The target was a tetratricopeptide repeat protein from Microbacterium: MTANIGTPQQKVKFQRAHMLVERKAYDKAEVLFREIVEIDPKSMIGCQASVSYGELLTFTDPDAAQAVLEAAVENMEAYPNEEVLDWDRERAAQLLAALAEA

The starting antibody Fv, with heavy (HC) and light (LC) chains each numbered sequentially: VH: EVQLVESGGGLVQPGRSLTLSCGASGFTDKNIIMHWVRQAPGKGLEWVSGISNADRSLGYADSVKGRFIISRDNAKNSLYLHMRSLTAEDTALYYCAKSEFPFLLSKNGIDYWGQGTLVTVSS VL: QSVLTQPPSVSAAPGQKVAISCSGSTSNIGFLLFSWYQQFPGTAPKLLLYDNDKRPSGIPDRFSGSKSGTSATLGITGLQTGDEAVYFCSTLDYVIYKWLFGGGTKLTVL

Predicted complex (target, then binder):
């Protein structure tokens, strides 16, 4: 059984989004993360991008952040044994906990 | 100030088990990762495992997967490494270390290190 | 398999400058933010640089870093004999979420 890693288009956008984060171009990075999610939110890269998109949204639209993060948590349940997503599960959990405290 | 003190190292025979401990203090439990990083004599650094402030294991090096288990006890501010089926390749100085959790906006670096505890696996 | 490659050793005279490379493959799209560590014999590693080019408090500005694609470079100017150490690069691979260390570079100041 092969995990749904993501498309080549998602992979290229993922790399570029992180290069934009490195340069502190967060508005542009957010656009790319959203585009990755729109391509396929259920791929592994789509899940990772959903968590990053949700993180950026916490600063500007907390209700949208919560919705995006909750969907990401649900979608990651398709990959219960993929250790690479353990960091994303923890990121999402911590971000959702912070939103609940606000 | 952050303090990390490892213990539990020693000489052990191949195939046996050992538990390392790290006493940690001087920081809050929020937004951190605790790490085990090892260094074989005369060799480089190898990340072994990490665990979040919510006690979620965050992976293992391929060389130790299935044999080592990382854990925390938040009430005691302690980090553990439970090592089973030890081989000579596990001989190393084991460092306890701390970093920020790697959110997009966090500092990405392991900024606090203990002095290490030596594990020697020999017959 | 993810690997960070460093030269085993470099050397230069006091007062001069040196660059230490840390090479990843272009296929390692998660190699984004590098850190550097200095290790003297018998001591724990010390964080020298984080986030590619940021210095913690107490690190002099003659230590600098840069990134190009999935590779990083540590620069040291005004070399001092006290800079003799092993230097490790590191990155958190954001795709596989494992911390990776380079093999280390021994700096000798002649």
């Amino acid at each position: 059984m092969t995990a749904n890693i993501g498309t080549p288009q998602q992979k290229v956008k993922f790399q570029r989004a992180h290069m934009l984060v490195e340069r502190k171009a967060y508005d542009k990075a957010e656009v790319l993360f959203r585009e990755i999610v729109e391509i396929d939110p259920k791929s592994m890269i789509g899940c990772q991008a959903s968590v990053s998109y949700g993180e950026l949204l916490t600063f500007t639209d907390p209700d949208a952040a919560q919705a995006v993060l909750e969907a990401a948590v649900e979608n990651m349940e398709a990959y219960p044994n993929e250790e690479v997503l353990d960091w994303d599960r923890e990121r999402a959990a911590q971000l959702l906990a912070a939103l609940a405290e606000a | 100030e952050v303090q990390l003190v490892e213990s539990g190292g020693g000489l052990v025979q191949p195939g046996r088990s050992l538990t390392l401990s790290c006493g940690a203090s001087g920081f809050t439990d929020k937004n951190i990762i605790m790490h085990w990083v090892r260094q074989a004599p005369g060799k480089g650094l190898e990340w072994v495992s990490g665990i979040s402030n919510a006690d979620r294991s965050l992976g293992y090096a391929d060389s130790v997967k299935g044999r080592f288990i990382i854990s925390r006890d938040n009430a005691k501010n302690s980090l553990y490494l439970h090592m089973r089926s030890l081989t000579a390749e596990d001989t190393a100085l084991y460092y306890c270390a701390k970093s920020e959790f790697p959110f997009l906006l966090s500092k990405n670096g392991i900024d606090y290190w203990g002095q290490g505890t030596l594990v020697t696996v020999s017959s | 398999q993810s690997v960070l490659t460093q030269p085993p050793s470099v050397s230069a005279a006091p007062g001069q400058k040196v660059a230490i490379s840390c090479s990843g493959s272009t296929s390692n799209i998660g190699f984004l933010l590098f850190s550097w560590y200095q290790q003297f014999p018998g001591t724990a590693p010390k964080l020298l640089l984080y986030d590619n080019d940021k210095r913690p408090s107490g690190i002099p500005d003659r230590f600098s870093g840069s990134k190009s694609g999935t590779s990083a470079t540590l620069g040291i100017t005004g070399l001092q004999t006290g800079d003799e150490a092993v230097y490790f690069c590191s990155t958190l691979d954001y795709v596989i979420y494992k911390w990776l260390f380079g093999g280390g570079t021994k700096l000798t100041v002649l």

All structures and binding outcomes here were computed, not measured.

## Design 1: HC R56Y/LC L33Q

When we introduced HC R56Y/LC L33Q, we saw looser predicted binding. HC Arg56 had grazed target Asp86 and Glu90, and LC Leu33 had grazed target Glu22. The variant could not be placed reliably. Losing a positive charge near two carboxylates may have mattered, but either substitution could have been responsible. The starting design remained the parent sequence.

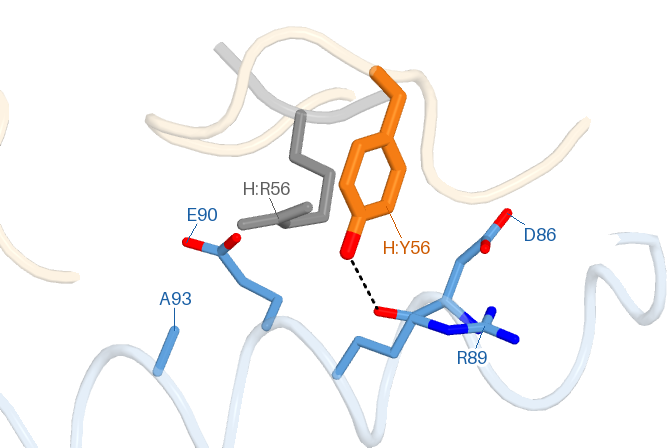
HC R56Y near target Asp86, Arg89 and Glu90, with the old side chain gray, the new one orange and target residues blue. In every panel, a dashed line is a polar contact in that particular model; the text counts only contacts that most of the models share.

## Design 2: HC R56V/F101D

Introduced into the binder, HC R56V/F101D gave a severely compromised predicted affinity. HC Phe101, in CDR-H3, had rested against target Trp87, Glu90 and Arg91. No dependable pose emerged, but trading that ring for a carboxylate while removing HC Arg56 plausibly both weakened packing and repelled the acidic target surface.

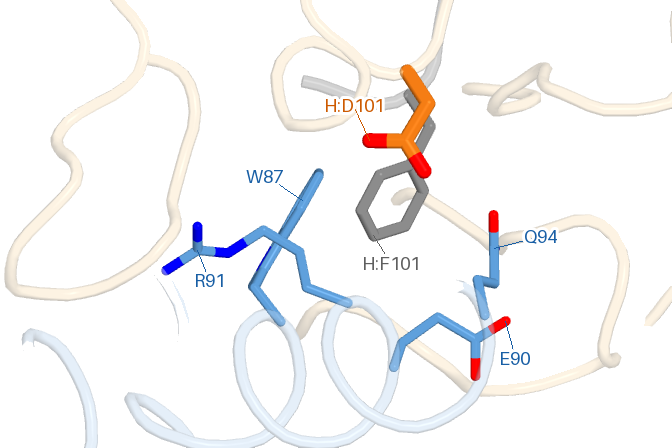
HC F101D, laid onto the earlier design's pose, with target Trp87, Glu90 and Arg91.

## Design 3: HC F101Y/L105F

Modeling suggested that HC F101Y/L105F, versus the parent sequence, greatly loosened binding. One substitution added a hydroxyl to the ring beside target Trp87; the other enlarged HC Leu105, which had contacted target Tyr26 and Phe59. The new contacts were uncertain. Even conservative changes can bury an unpaired polar group or crowd a neighbor, and either might have happened here.

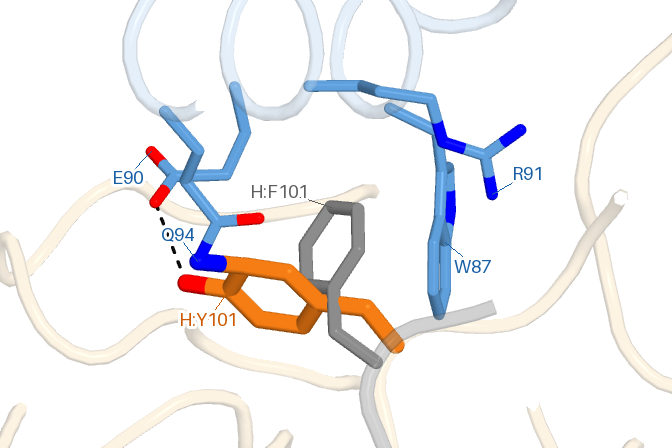
HC F101Y with target Trp87, Glu90, Arg91 and Gln94.

## Design 4: HC R56Y/LC Y97K

With HC R56Y/LC Y97K in place, we saw much looser computed binding. LC Tyr97, in CDR-L3, had lain against target Trp87 and shared a backbone hydrogen bond with it. The variant had no convincing pose. Lysine may have covered the indole poorly, although its effect could not be separated from that of HC R56Y.

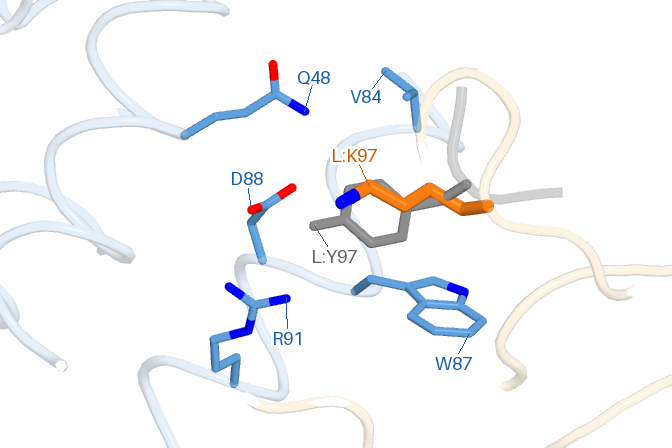
LC Y97K among target Val84, Trp87 and Asp88.

## Design 5: HC S52N/A54K

In the binder, HC S52N/A54K compromised the predicted affinity. HC Ser52, in CDR-H2, had packed against and hydrogen-bonded to target Glu90, which HC Ala54 only brushed. Lysine might seem a natural partner for glutamate, yet no reliable arrangement was found, perhaps because the larger side chains did not fit.

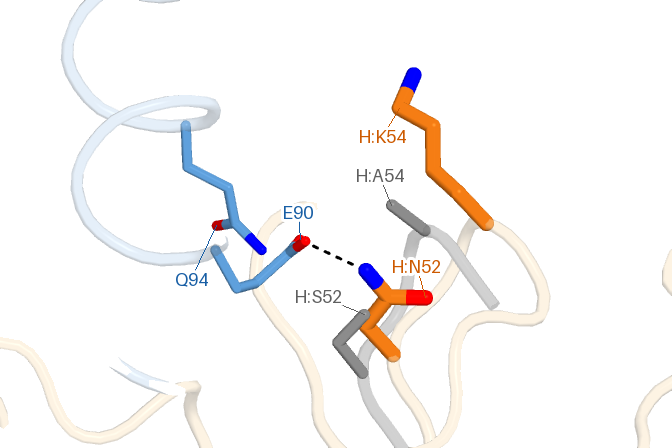
HC S52N/A54K beside target Glu90 and Gln94.

## Design 6: HC S57P/LC I29V

The modeled complex suggested that HC S57P/LC I29V tightened binding, and this design became the parent sequence. HC Pro57 skimmed target Asp86 as serine had, and LC Val29 kept isoleucine's contact with target Gln15. The contacts therefore did not explain the gain; stiffening of CDR-H2 by proline was one possibility.

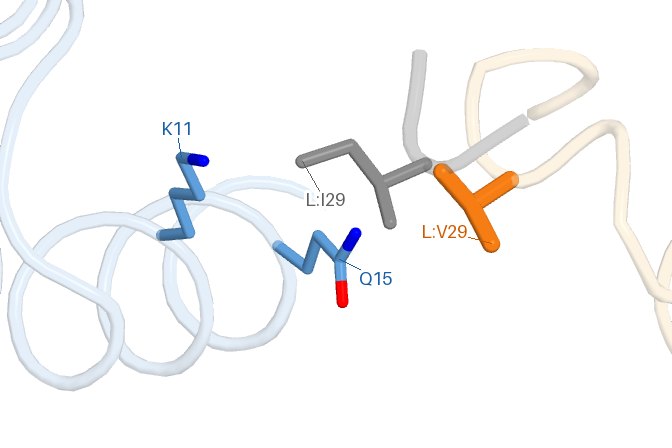
LC I29V with target Lys11 and Gln15.

## Design 7: HC L104S/LC V95L

On introducing HC L104S/LC V95L, we saw far looser predicted binding. HC Leu104 had nestled among target Val21, Ser52, Glu55 and Leu56, with a backbone hydrogen bond to Glu55, whereas LC Val95 had scarcely reached target Val84. The variant's placement was uncertain, but serine probably left that partly hydrophobic pocket unfilled.

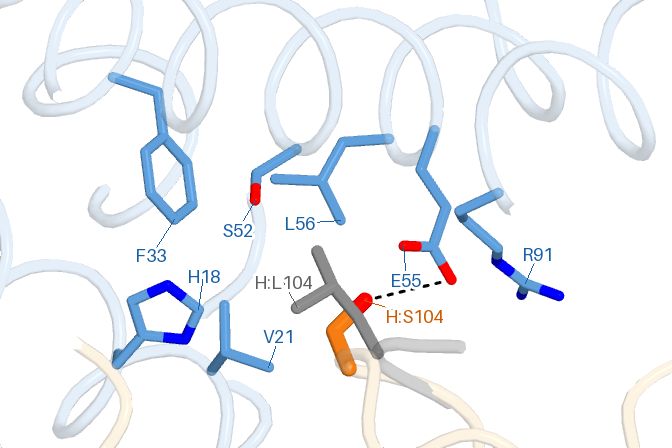
HC L104S among target Val21, Ser52, Glu55 and Leu56.

## Design 8: HC L58P

Introduced alone, HC L58P gave a reduced computed affinity. HC Leu58 had met target Trp87 through packing and a backbone hydrogen bond. Proline kept no consistent target contact, and packing between HC Ser52 and target Glu90 also disappeared. Proline lacks an amide hydrogen and restricts the backbone, so it may have distorted the loop.

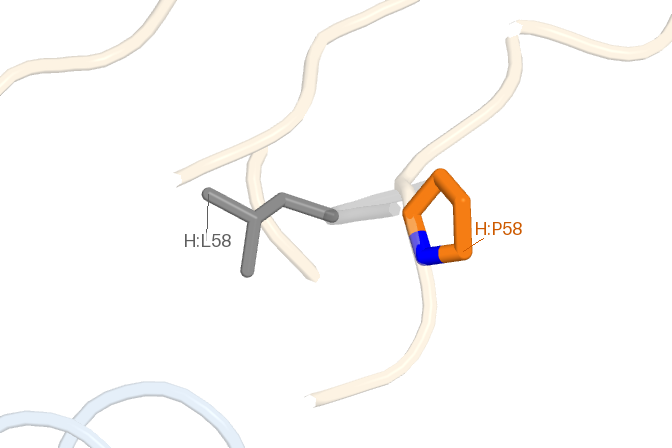
HC L58P, with the old binder laid onto the new pose and no target residue close enough to draw.

## Design 9: HC L104Q/L105A

Relative to the parent sequence, HC L104Q/L105A was modeled to loosen binding sharply. HC Leu104 had occupied the pocket by target Val21 and Leu56, and HC Leu105 had leaned on target Tyr26 and Phe59. No trustworthy pose remained. Making one leucine polar and shortening the other likely sacrificed hydrophobic burial.

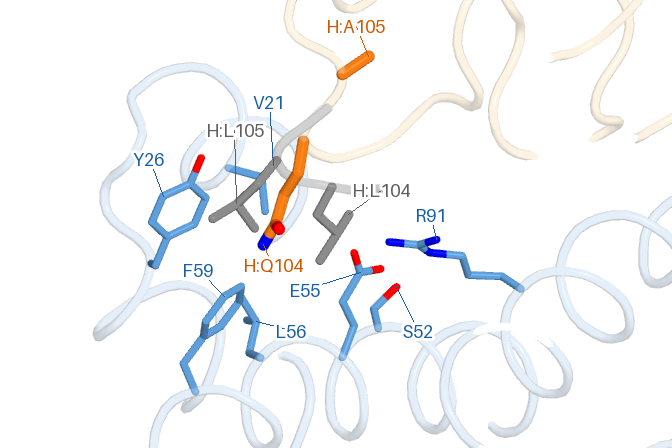
HC L104Q/L105A with target Val21, Tyr26, Leu56 and Phe59.

## Design 10: HC I33E/LC V95F

When we introduced HC I33E/LC V95F, predicted binding became much looser. HC Ile33 had packed against target Trp87, while LC Val95 had only skirted target Val84. The new geometry was unresolved. A carboxylate stripped of water beside the indole was a plausible cause, though the phenylalanine was not tested alone.

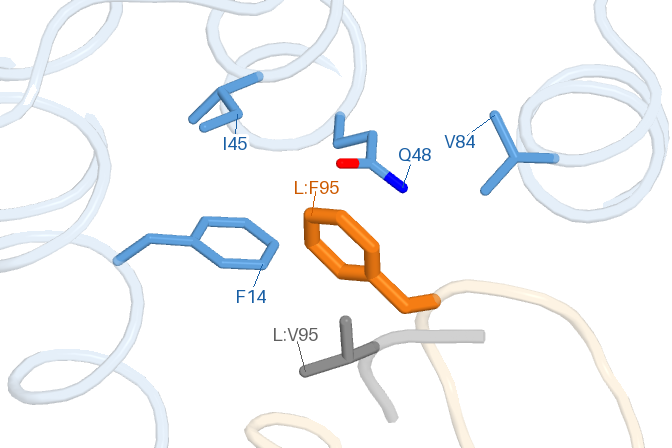
LC V95F near target Phe14, Gln48 and Val84.

## Design 11: HC G59K/L104K

Built into the binder, HC G59K/L104K gave a greatly diminished predicted affinity. HC Gly59 had made only glancing contact with target Glu83, while HC Leu104 had filled its pocket. The variant could not be positioned with confidence. Any attraction to target Glu55 was probably outweighed by burying lysine's charge near target Val21 and Leu56.

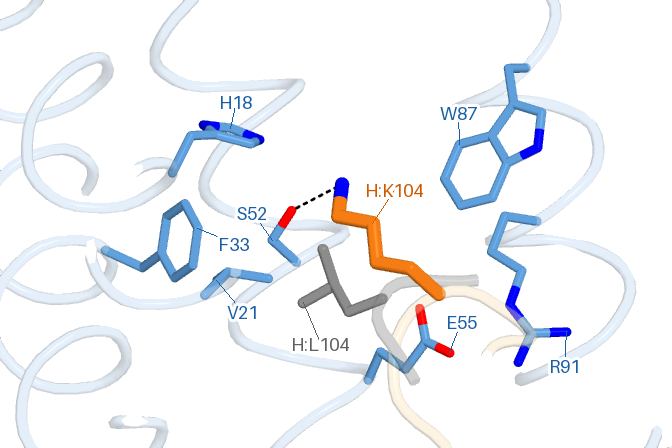
HC L104K among target His18, Val21, Ser52 and Glu55.

## Design 12: HC A54S

The modeled complex indicated that HC A54S tightened binding over the parent sequence, and the substitution was kept. Where alanine had brushed target Glu90, serine hydrogen-bonded to it, and HC Leu58 gained packing against target Asp86. A small hydroxyl apparently suited this carboxylate better than the bulkier pair in design 5.

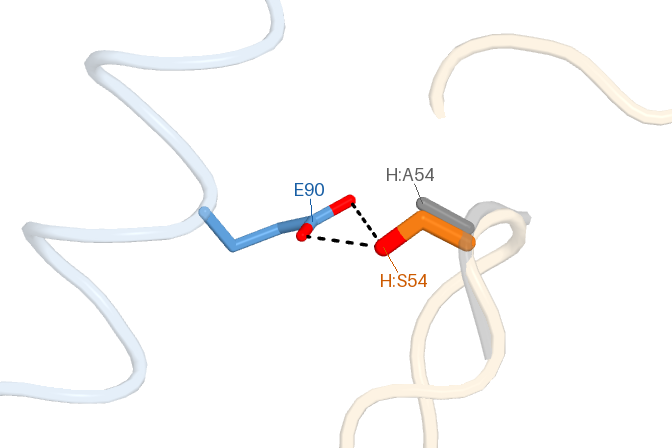
HC A54S beside target Glu90.

## Design 13: LC V95Y/Y97R

With LC V95Y/Y97R added, we saw tighter predicted binding, and both substitutions joined the parent sequence. LC Val95 had hardly touched target Gln48 and Val84, but tyrosine reached target Phe14. LC Arg97 retained packing against target Val84 and Trp87, gave up the backbone hydrogen bond, and formed a salt bridge with target Asp88. Its flat guanidinium may have combined packing and charge pairing better than lysine could, although this design did not isolate either substitution.

Elsewhere, target Gln94 exchanged HC Asn53 and Phe103 for HC Asn31 and Phe101. LC Leu32 gained target Met19, and HC Leu58 lost its backbone bond to target Trp87.

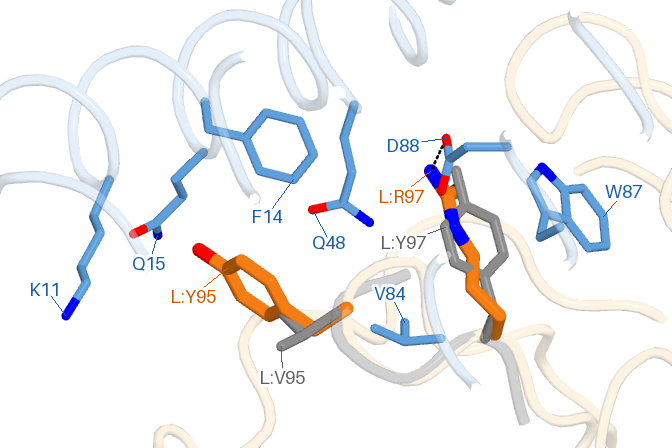
LC V95Y/Y97R with target Phe14, Val84, Trp87 and Asp88.

## Design 14: LC R97G

On its own, LC R97G gave a badly compromised computed affinity. Glycine regained the backbone hydrogen bond to target Trp87 but lost arginine's packing and its salt bridge to target Asp88. The surrounding contact shifts from design 13 also reversed. Since LC Tyr95 remained, the comparison implied that the arginine side chain was worth much more than the recovered hydrogen bonds.

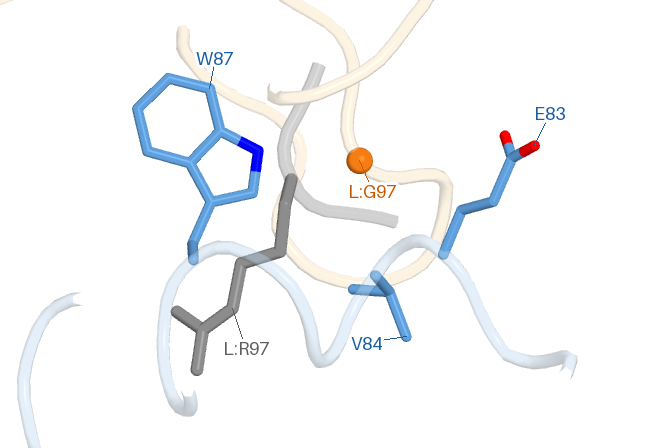
LC R97G, with the old binder laid onto the new pose, near target Glu83, Val84 and Trp87.

## Design 15: LC L33E

The modeled complex suggested that LC L33E, versus the parent sequence, loosened binding. Like leucine, glutamate lay against target Glu22, but it brought two negative charges together. LC Leu32 lost target His18 and Met19, and LC Lys98 lost its salt bridge with target Glu83, consistent with repulsion shifting the light chain.

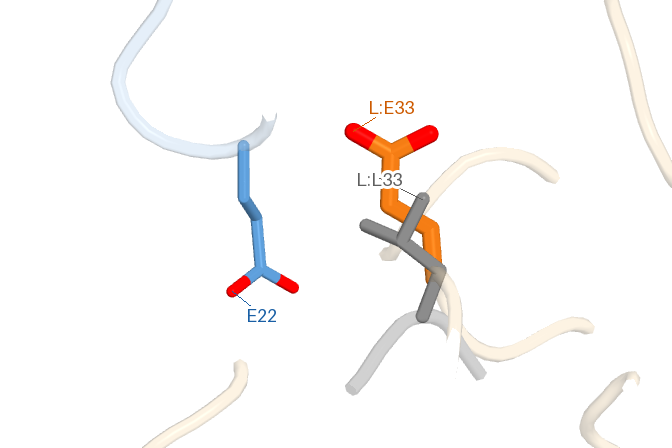
LC L33E beside target Glu22.

## The best design

Design 13 was the best overall: VH: EVQLVESGGGLVQPGRSLTLSCGASGFTDKNIIMHWVRQAPGKGLEWVSGISNSDRPLGYADSVKGRFIISRDNAKNSLYLHMRSLTAEDTALYYCAKSEFPFLLSKNGIDYWGQGTLVTVSS VL: QSVLTQPPSVSAAPGQKVAISCSGSTSNVGFLLFSWYQQFPGTAPKLLLYDNDKRPSGIPDRFSGSKSGTSATLGITGLQTGDEAVYFCSTLDYYIRKWLFGGGTKLTVL

It carried HC A54S/S57P and LC I29V/V95Y/Y97R. Its predicted binding was far better than the starting design's, with moderate confidence in the interface.

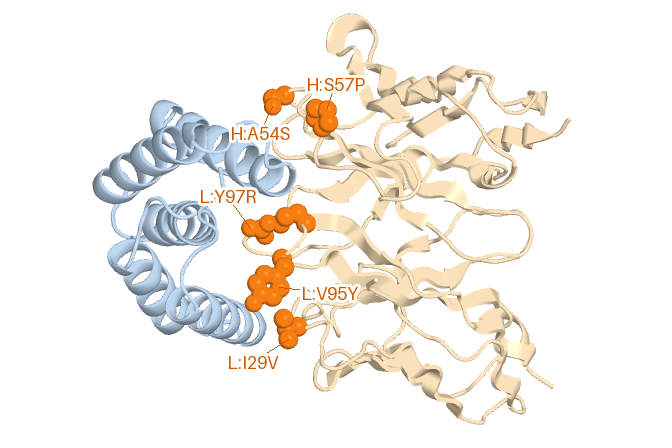
The final complex, with the target pale blue, the binder pale orange and side chains that differ from the start as orange spheres.

## What the predictions favored

The predictions favored surrounding target Trp87 with nonpolar side chains, including HC Ile33, Phe101 and Pro102 and LC Trp99, and keeping HC Leu104 in the pocket by target Val21 and Leu56. Single substitutions gave the clearest support to LC Arg97, paired with target Asp88, and to HC Ser54, which joined HC Ser52 and Arg56 at target Glu90. An aromatic ring at LC 95 against target Phe14, HC Pro57 and LC Val29 were each supported only as part of a pair.

The predictions disfavored an acid at LC 33 beside target Glu22, proline at HC 58 and glycine at LC 97. Paired substitutions also argued, less directly, against replacing HC Arg56, Phe101 or Leu105, crowding target Glu90, or putting polar or charged side chains at HC 33 and HC 104.